# Fitting a minibinder to a DUF3617 family protein

The binder covers a patch of strands on its target, a DUF3617 family protein from Hyphomicrobiales. Around that patch lie a tyrosine from a helix, a loop rich in small residues and a strongly acidic loop.

Target sequence: MMRRPLALLVLMAAPTLAQAAGGPLDGNYGNKEGCIYARTGDSSGADDFFLLTKEALTTSVAACEIKKIGKTHGDTTDVTFSCQAEGEDSGGDIAGKVIRTGKDAVKVTMGDGSSYGPYKRCK

Starting binder, 67 residues: QSEKEKLRKELASAEAKFAKFLQWQAKKQAAKGLGGEDFLEGMSSADRMFYHHKERKIEKLQEALAQ

Computed backbone of the complex, before any changes:
């Protein structure tokens, strides 16, 4: 009785994911302060803070979860954010686009008119 | 002394906004049935980053007032 290793089959079959979702969210992107946080877990508390990860977009005045990563059209990936701004009683979902603007740079636009970037990949 | 008065107002404002953020966090976690056990672990990645950023801002203002 020959038992094929199920782990090998799962590894070979499971990674047939679409490559489109990995582009502009393949790392962390930010300004100096955001990238320091990404490396160290520490913040300076400076007002000029931006960090985009595959899980979140965080600024000095807003915390946004990435709720859904949608389709990629060329350099642009559709993303649904769930944002809560400082000083407001509630948050909400907002449509956005993460746009690759260079090999290691992205910008973000949101349906409320907000725009962020371009920011370089942290490192 | 007017510089210290400005810093006190900035600190009070930052503390008030942070208290409001913490109230909303408690409300969100209670709605998910998570309230009270581990407050930071109950936050999303975005909210934890924001929490640490604001905590550090308040700490910096406190240090500036202590000089």
């Amino acid at each position: 009785m020959m038992r094929r290793p199920l782990a090998l089959l799962v590894l070979m079959a499971a990674p047939t994911l679409a490559q489109a979702a990995g582009g502009p969210l393949d790392g962390n992107y930010g300004n100096k302060e955001g990238c320091i946080y990404a490396r160290t877990g520490d913040s300076s508390g400076a007002d000029d803070f931006f960090l985009l990860t595959k899980e979140a977009l965080t600024t000095s005045v807003a915390a946004c979860e990435i709720k859904k990563i949608g389709k990629t059209h060329g350099d642009t990936t559709d993303v649904t954010f769930s944002c809560q701004a400082e000083g407001e009683d509630s948050g909400g979902d907002i449509a956005g686009k993460v746009i690759r603007t260079g090999k290691d740079a992205v910008k973000v636009t949101m349906g409320d008119g907000s725009s962020y970037g371009p920011y370089k990949r942290c490192k | 002394q007017s510089e210290k008065e400005k810093l006190r107002k900035e600190l009070a404002s930052a503390e008030a906004k942070f208290a409001k953020f913490l109230q909303w966090q408690a409300k969100k976690q209670a709605a998910k049935g998570l309230g009270g056990e581990d407050f930071l672990e109950g936050m999303s990645s975005a909210d934890r980053m924001f929490y640490h950023h604001k905590e550090r801002k308040i700490e910096k203002l406190q240090e500036a007032l202590a000089q």

All structures and binding outcomes here are computed, not measured. Each mutant is built on the best design so far, the incumbent, and compared with it. Mutations are always in the binder.

## S45D+K57E

In binder helix 2, S45 hydrogen-bonds to target E55, and K57 forms a salt bridge with target D47. Is making both acidic harmful or helpful?

Result: Harmful, by prediction. No reliable bound structure emerges. Each new carboxylate would face a target acid, so repulsion is a plausible cause.

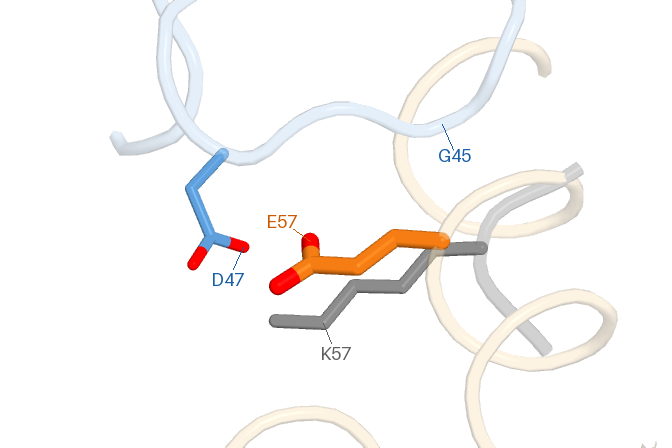
K57E beside target G45 and D47, with the old side chain gray, the new one orange and target residues blue. Each close-up shows one of several predicted models, with close polar atoms joined by dashes; the description keeps to bonds found in a majority of the models.

## M49D

M49, in binder helix 2, rests against target Y37, L51 and T58. In your opinion, does aspartate push predicted affinity up or down?

Result: Down. D49 hydrogen-bonds to Y37 but leaves L51 and T58, and binder H52 loses Y37. In this background, the new bond apparently fails to repay the lost packing.

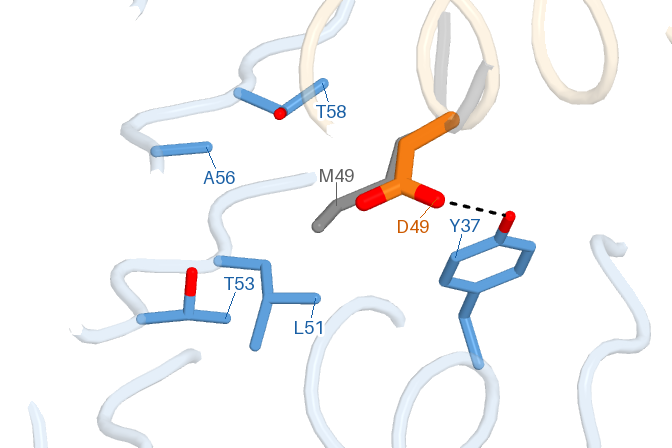
M49D near target Y37, L51 and T58.

## F50Y

F50, in binder helix 2, lies against target T58, V61, A62, A63 and E86. Does adding a hydroxyl leave modelled binding intact?

Result: Yes, and it improves it, so F50Y is kept. Y50 touches V61 and hydrogen-bonds to E86, which also gains a salt bridge from binder K17. The hydroxyl probably helps anchor the acidic loop.

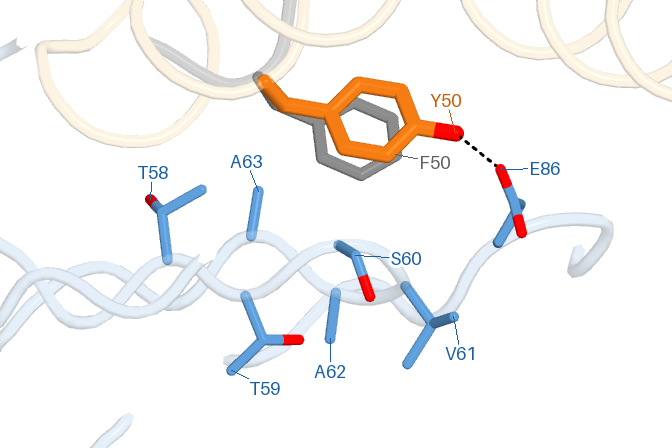
F50Y with target T58 through A63 and E86.

## K57E

Binder K57 touches target G45 and pairs with target D47. Would reversing this charge alone count as affinity maturation?

Result: No, it erodes predicted affinity. E57 still reaches G45, but an attractive pair becomes two neighbouring acids, which likely explains the loss.

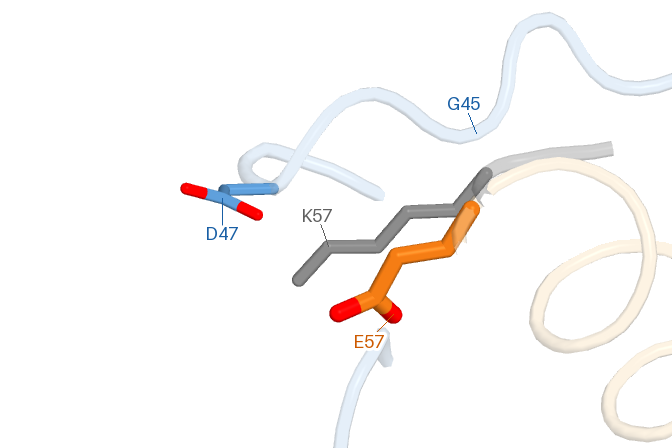
K57E facing target G45 and D47.

## W24R+H53F+K60R

W24, in binder helix 1, touches target Q84, D89 and S90. In helix 2, H53 hydrogen-bonds to target S43 and the target A46 backbone, while K60 touches target G45. True or false: together, these mutations would favor binding.

Result: False; they are predicted to disfavor it. R24 reaches the target E88 backbone, R60 keeps G45, and F53 packs without either hydrogen bond. Those missing bonds may matter, but no mutation is isolated.

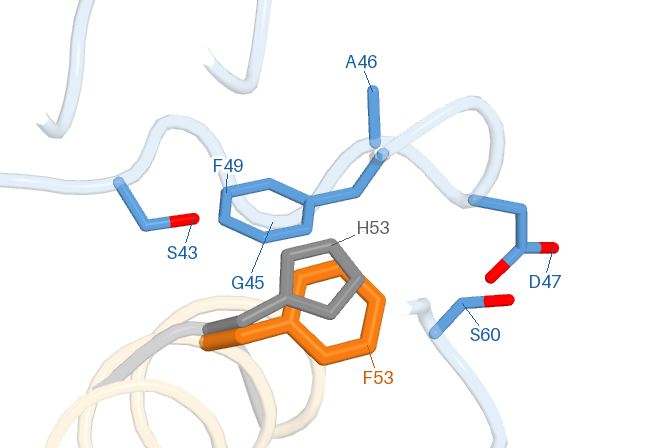
H53F among target S43, G45, A46, D47, F49 and S60.

## K60S

Binder K60 leans on target G45. What does shortening it to serine do to affinity?

Result: Lowers it, in the model. The serine hydrogen-bonds to the target S44 backbone, while binder W24 loses target D89. Giving up a long, positive side chain near an acidic surface may outweigh the new bond.

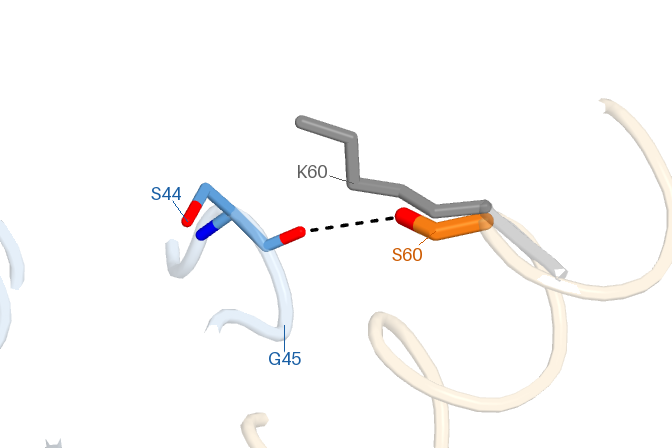
K60S beside target S44 and G45.

## H53N

Besides making its two hydrogen bonds, binder H53 touches target G45, F49 and S60. Is asparagine here harmful or helpful?

Result: Helpful, the prediction says, and H53N is kept. N53 preserves both bonds and the G45 contact, and binder K54 now nestles against target S60. A smaller polar group seems to fit this loop better.

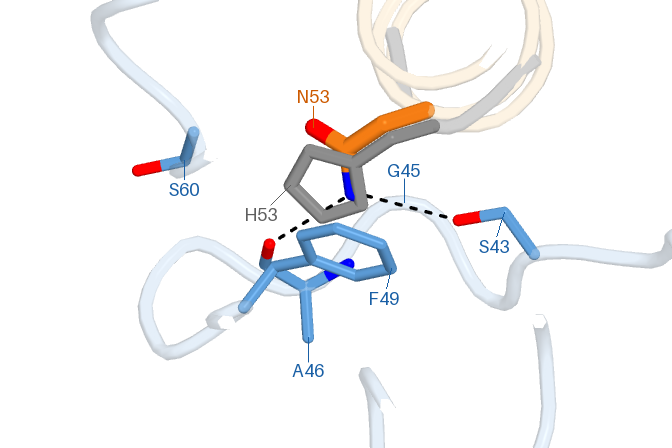
H53N with target S43, G45, A46, F49 and S60.

## Y50V

Binder Y50 now lies against target S60, V61 and E86, hydrogen-bonding to the last. Do you expect valine to push affinity up or down?

Result: Down, and by a large predicted margin. V50 only grazes the target, and binder K17 loses its salt bridge to E86. Valine probably lacks both the reach and the hydroxyl to hold that loop.

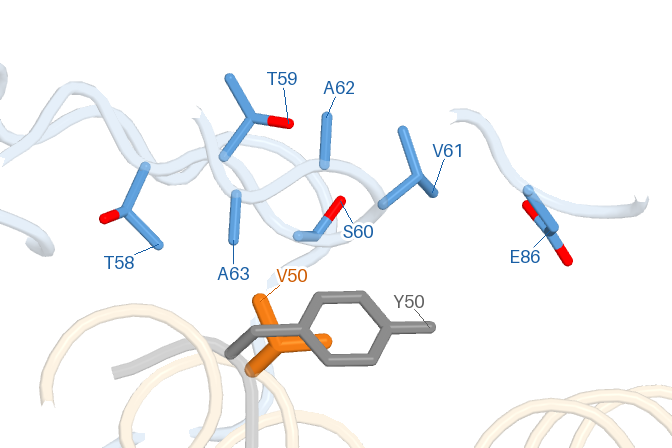
Y50V with target T58 through A63 and E86.

## K20F

K20, in binder helix 1, hydrogen-bonds to the target G87 backbone and pairs with target D89. Does phenylalanine leave binding intact?

Result: Yes, predicted binding is essentially untouched, and the incumbent stays. F20 spreads over target G87, E88 and D89, so packing may offset the lost polar contacts.

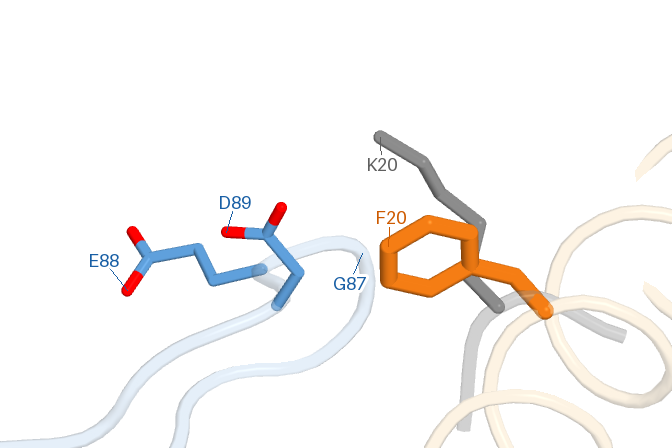
K20F against target G87, E88 and D89.

## W24R+Q25V+L40V

Binder W24 hydrogen-bonds to target Q84 and touches target D89. Its neighbour Q25 and binder loop residue L40 make no lasting target contact. Would this trio of mutations mature affinity?

Result: Yes, computed affinity rises, and all three carry forward. R24 touches Q84, neither valine engages the target, and binder K20 loses its salt bridge. The contacts do not explain the gain.

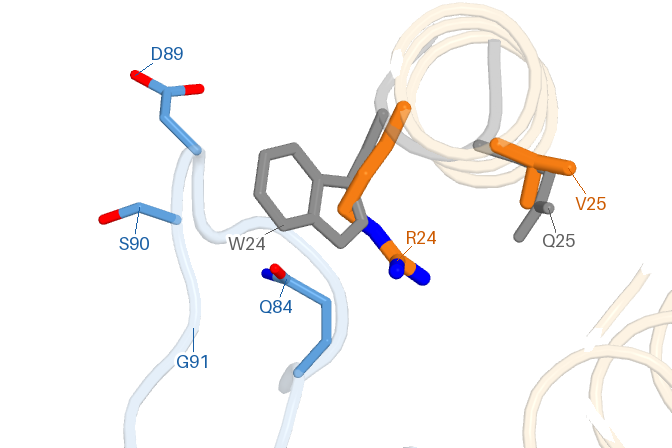
W24R+Q25V with target Q84, D89, S90 and G91.

## R56F

R56, in binder helix 2, runs along target S43, S44 and G45. True or false: phenylalanine would favor binding relative to the incumbent.

Result: False; modelled binding weakens. F56 touches the same residues, while binder N53 loses its bond to S43. Perhaps a rigid aromatic ring sits awkwardly on this polar loop.

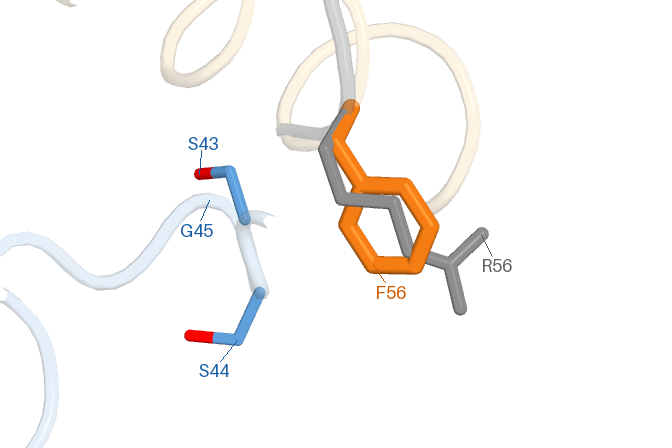
R56F along target S43, S44 and G45.

## R56V

Binder R56 again starts against target S43, S44 and G45. What does valine do to affinity?

Result: Nothing meaningful; predicted affinity holds steady, and R56 stays. V56 keeps those contacts, and binder N53 again loses its S43 bond. Bulk or shape therefore seems a likelier problem for phenylalanine than the lost bond or charge.

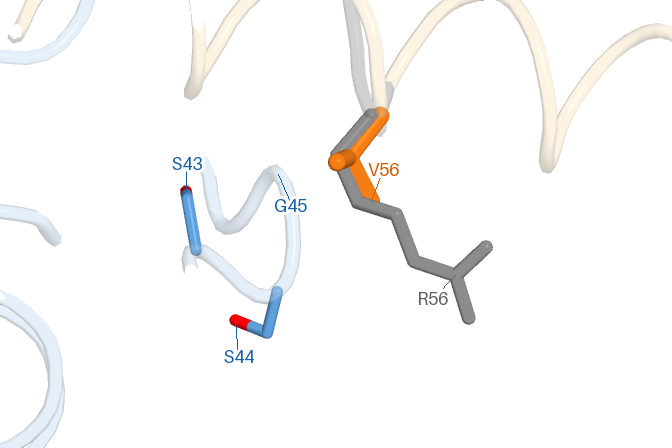
R56V along target S43, S44 and G45.

## A14N+M49D

A14, in binder helix 1, has no lasting target contact, while binder M49 still touches target Y37, L51 and T58. Is this pair of mutations harmful or helpful?

Result: Helpful, as modelled, and both are kept. N14 finds no steady partner. D49 hydrogen-bonds to Y37 and this time retains T58, while binder N53 gains a bond to the target G45 backbone. Since M49D alone lost earlier, either N14 or the intervening mutations may make the difference.

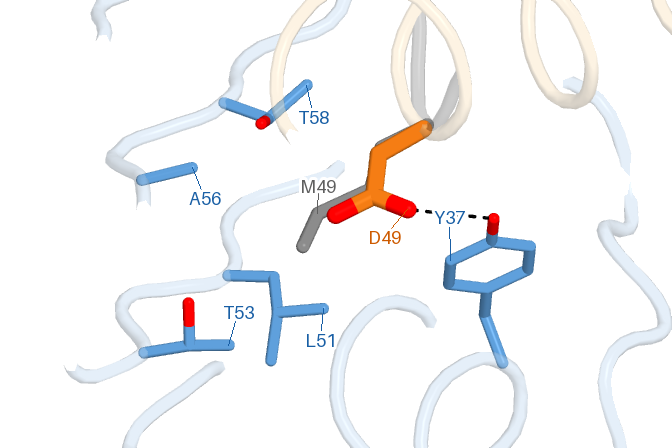
M49D near target Y37, L51 and T58.

## R48A+K54E

In binder helix 2, R48 brushes target Y37, while K54 hydrogen-bonds to the target S60 backbone and pairs with target E86. Which way would you say these mutations push affinity?

Result: Sharply down, by prediction, with no dependable bound structure. Placing an acid against E86 is the likelier culprit, although R48A could contribute.

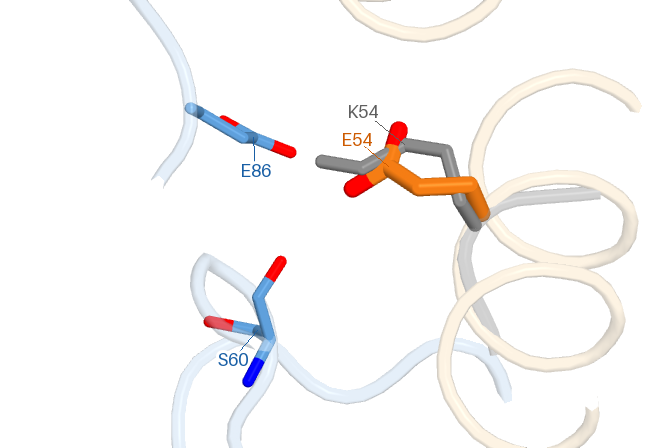
K54E, laid onto the earlier design's pose, with target S60 and E86.

## N53T+K54I

Binder N53 hydrogen-bonds to target S43, G45 and A46, and binder K54 links target S60 and E86. Do threonine and isoleucine leave binding intact?

Result: No, predicted binding is severely impaired, and the model cannot place the binder reliably. Isoleucine cannot make lysine's polar contacts, and threonine may be too short for asparagine's, but their effects cannot be separated.

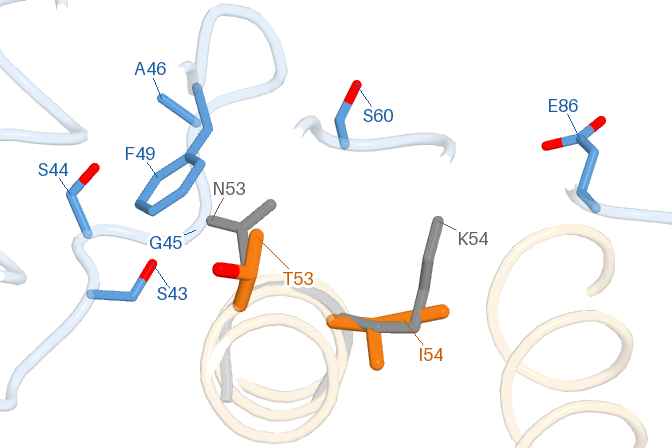
N53T+K54I with target S43 through A46, F49, S60 and E86.

## R24H+D49S+K54A

Binder R24 contacts target Q84 and E88, D49 contacts target Y37 and T58, and K54 holds target S60 and E86. Would these three substitutions mature affinity?

Result: No, they erode computed affinity. H24 touches target Q84, G87 and D89, and S49 packs without the Y37 hydrogen bond. A54 disengages, and binder Y50 loses E86. Releasing E86 plausibly contributes most.

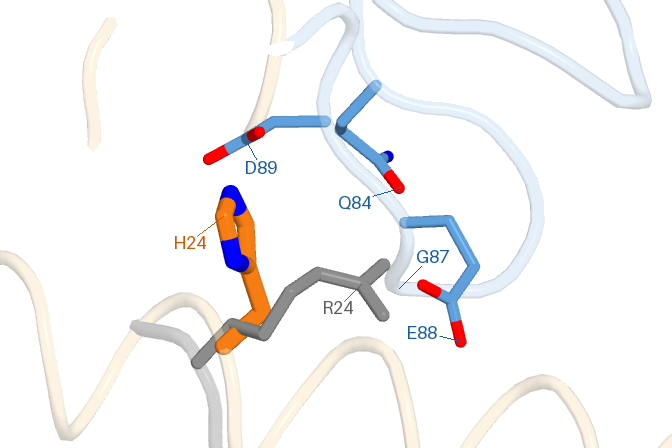
R24H near target Q84, G87, E88 and D89.

## The resulting design

The overall best is A14N+W24R+Q25V+L40V+M49D+F50Y+H53N. It is predicted to bind far better than the start, with a confidently modelled interface.

Final sequence: QSEKEKLRKELASNEAKFAKFLQRVAKKQAAKGLGGEDFVEGMSSADRDYYHNKERKIEKLQEALAQ

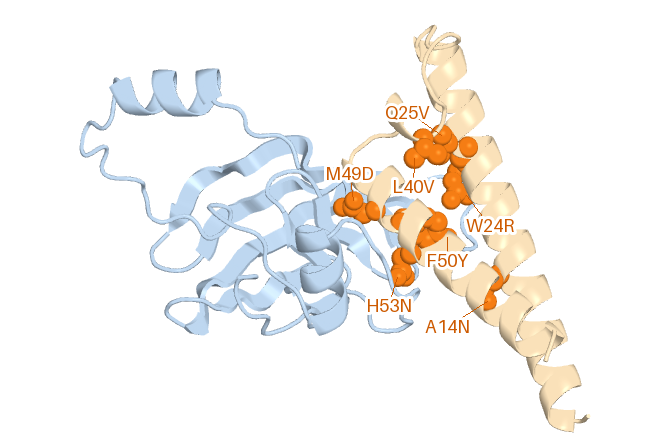
The final complex, with the target pale blue, the binder pale orange and side chains that differ from the start as orange spheres.

## What this target wants

The predictions favor an interface carried by binder helix 2. They prefer tyrosine at 50, whose hydroxyl joins binder K54 and K17 around target E86. At the loop spanning target S43 to D47, they favor a compact hydrogen-bonding asparagine at binder position 53, a positive charge at 57, and lysine over serine at 60.

Aspartate at binder position 49 can bond to target Y37, but its value appears to depend on context. Likewise, arginine at 24 appears in both a losing and a winning combination. Binder position 20 tolerates phenylalanine, and 56 tolerates valine.

The predictions argue against an acid facing target D47, valine at binder position 50 and phenylalanine at 56. They also favor leaving binder K54 alone: every mutant that replaces it fares worse, though always alongside other mutations.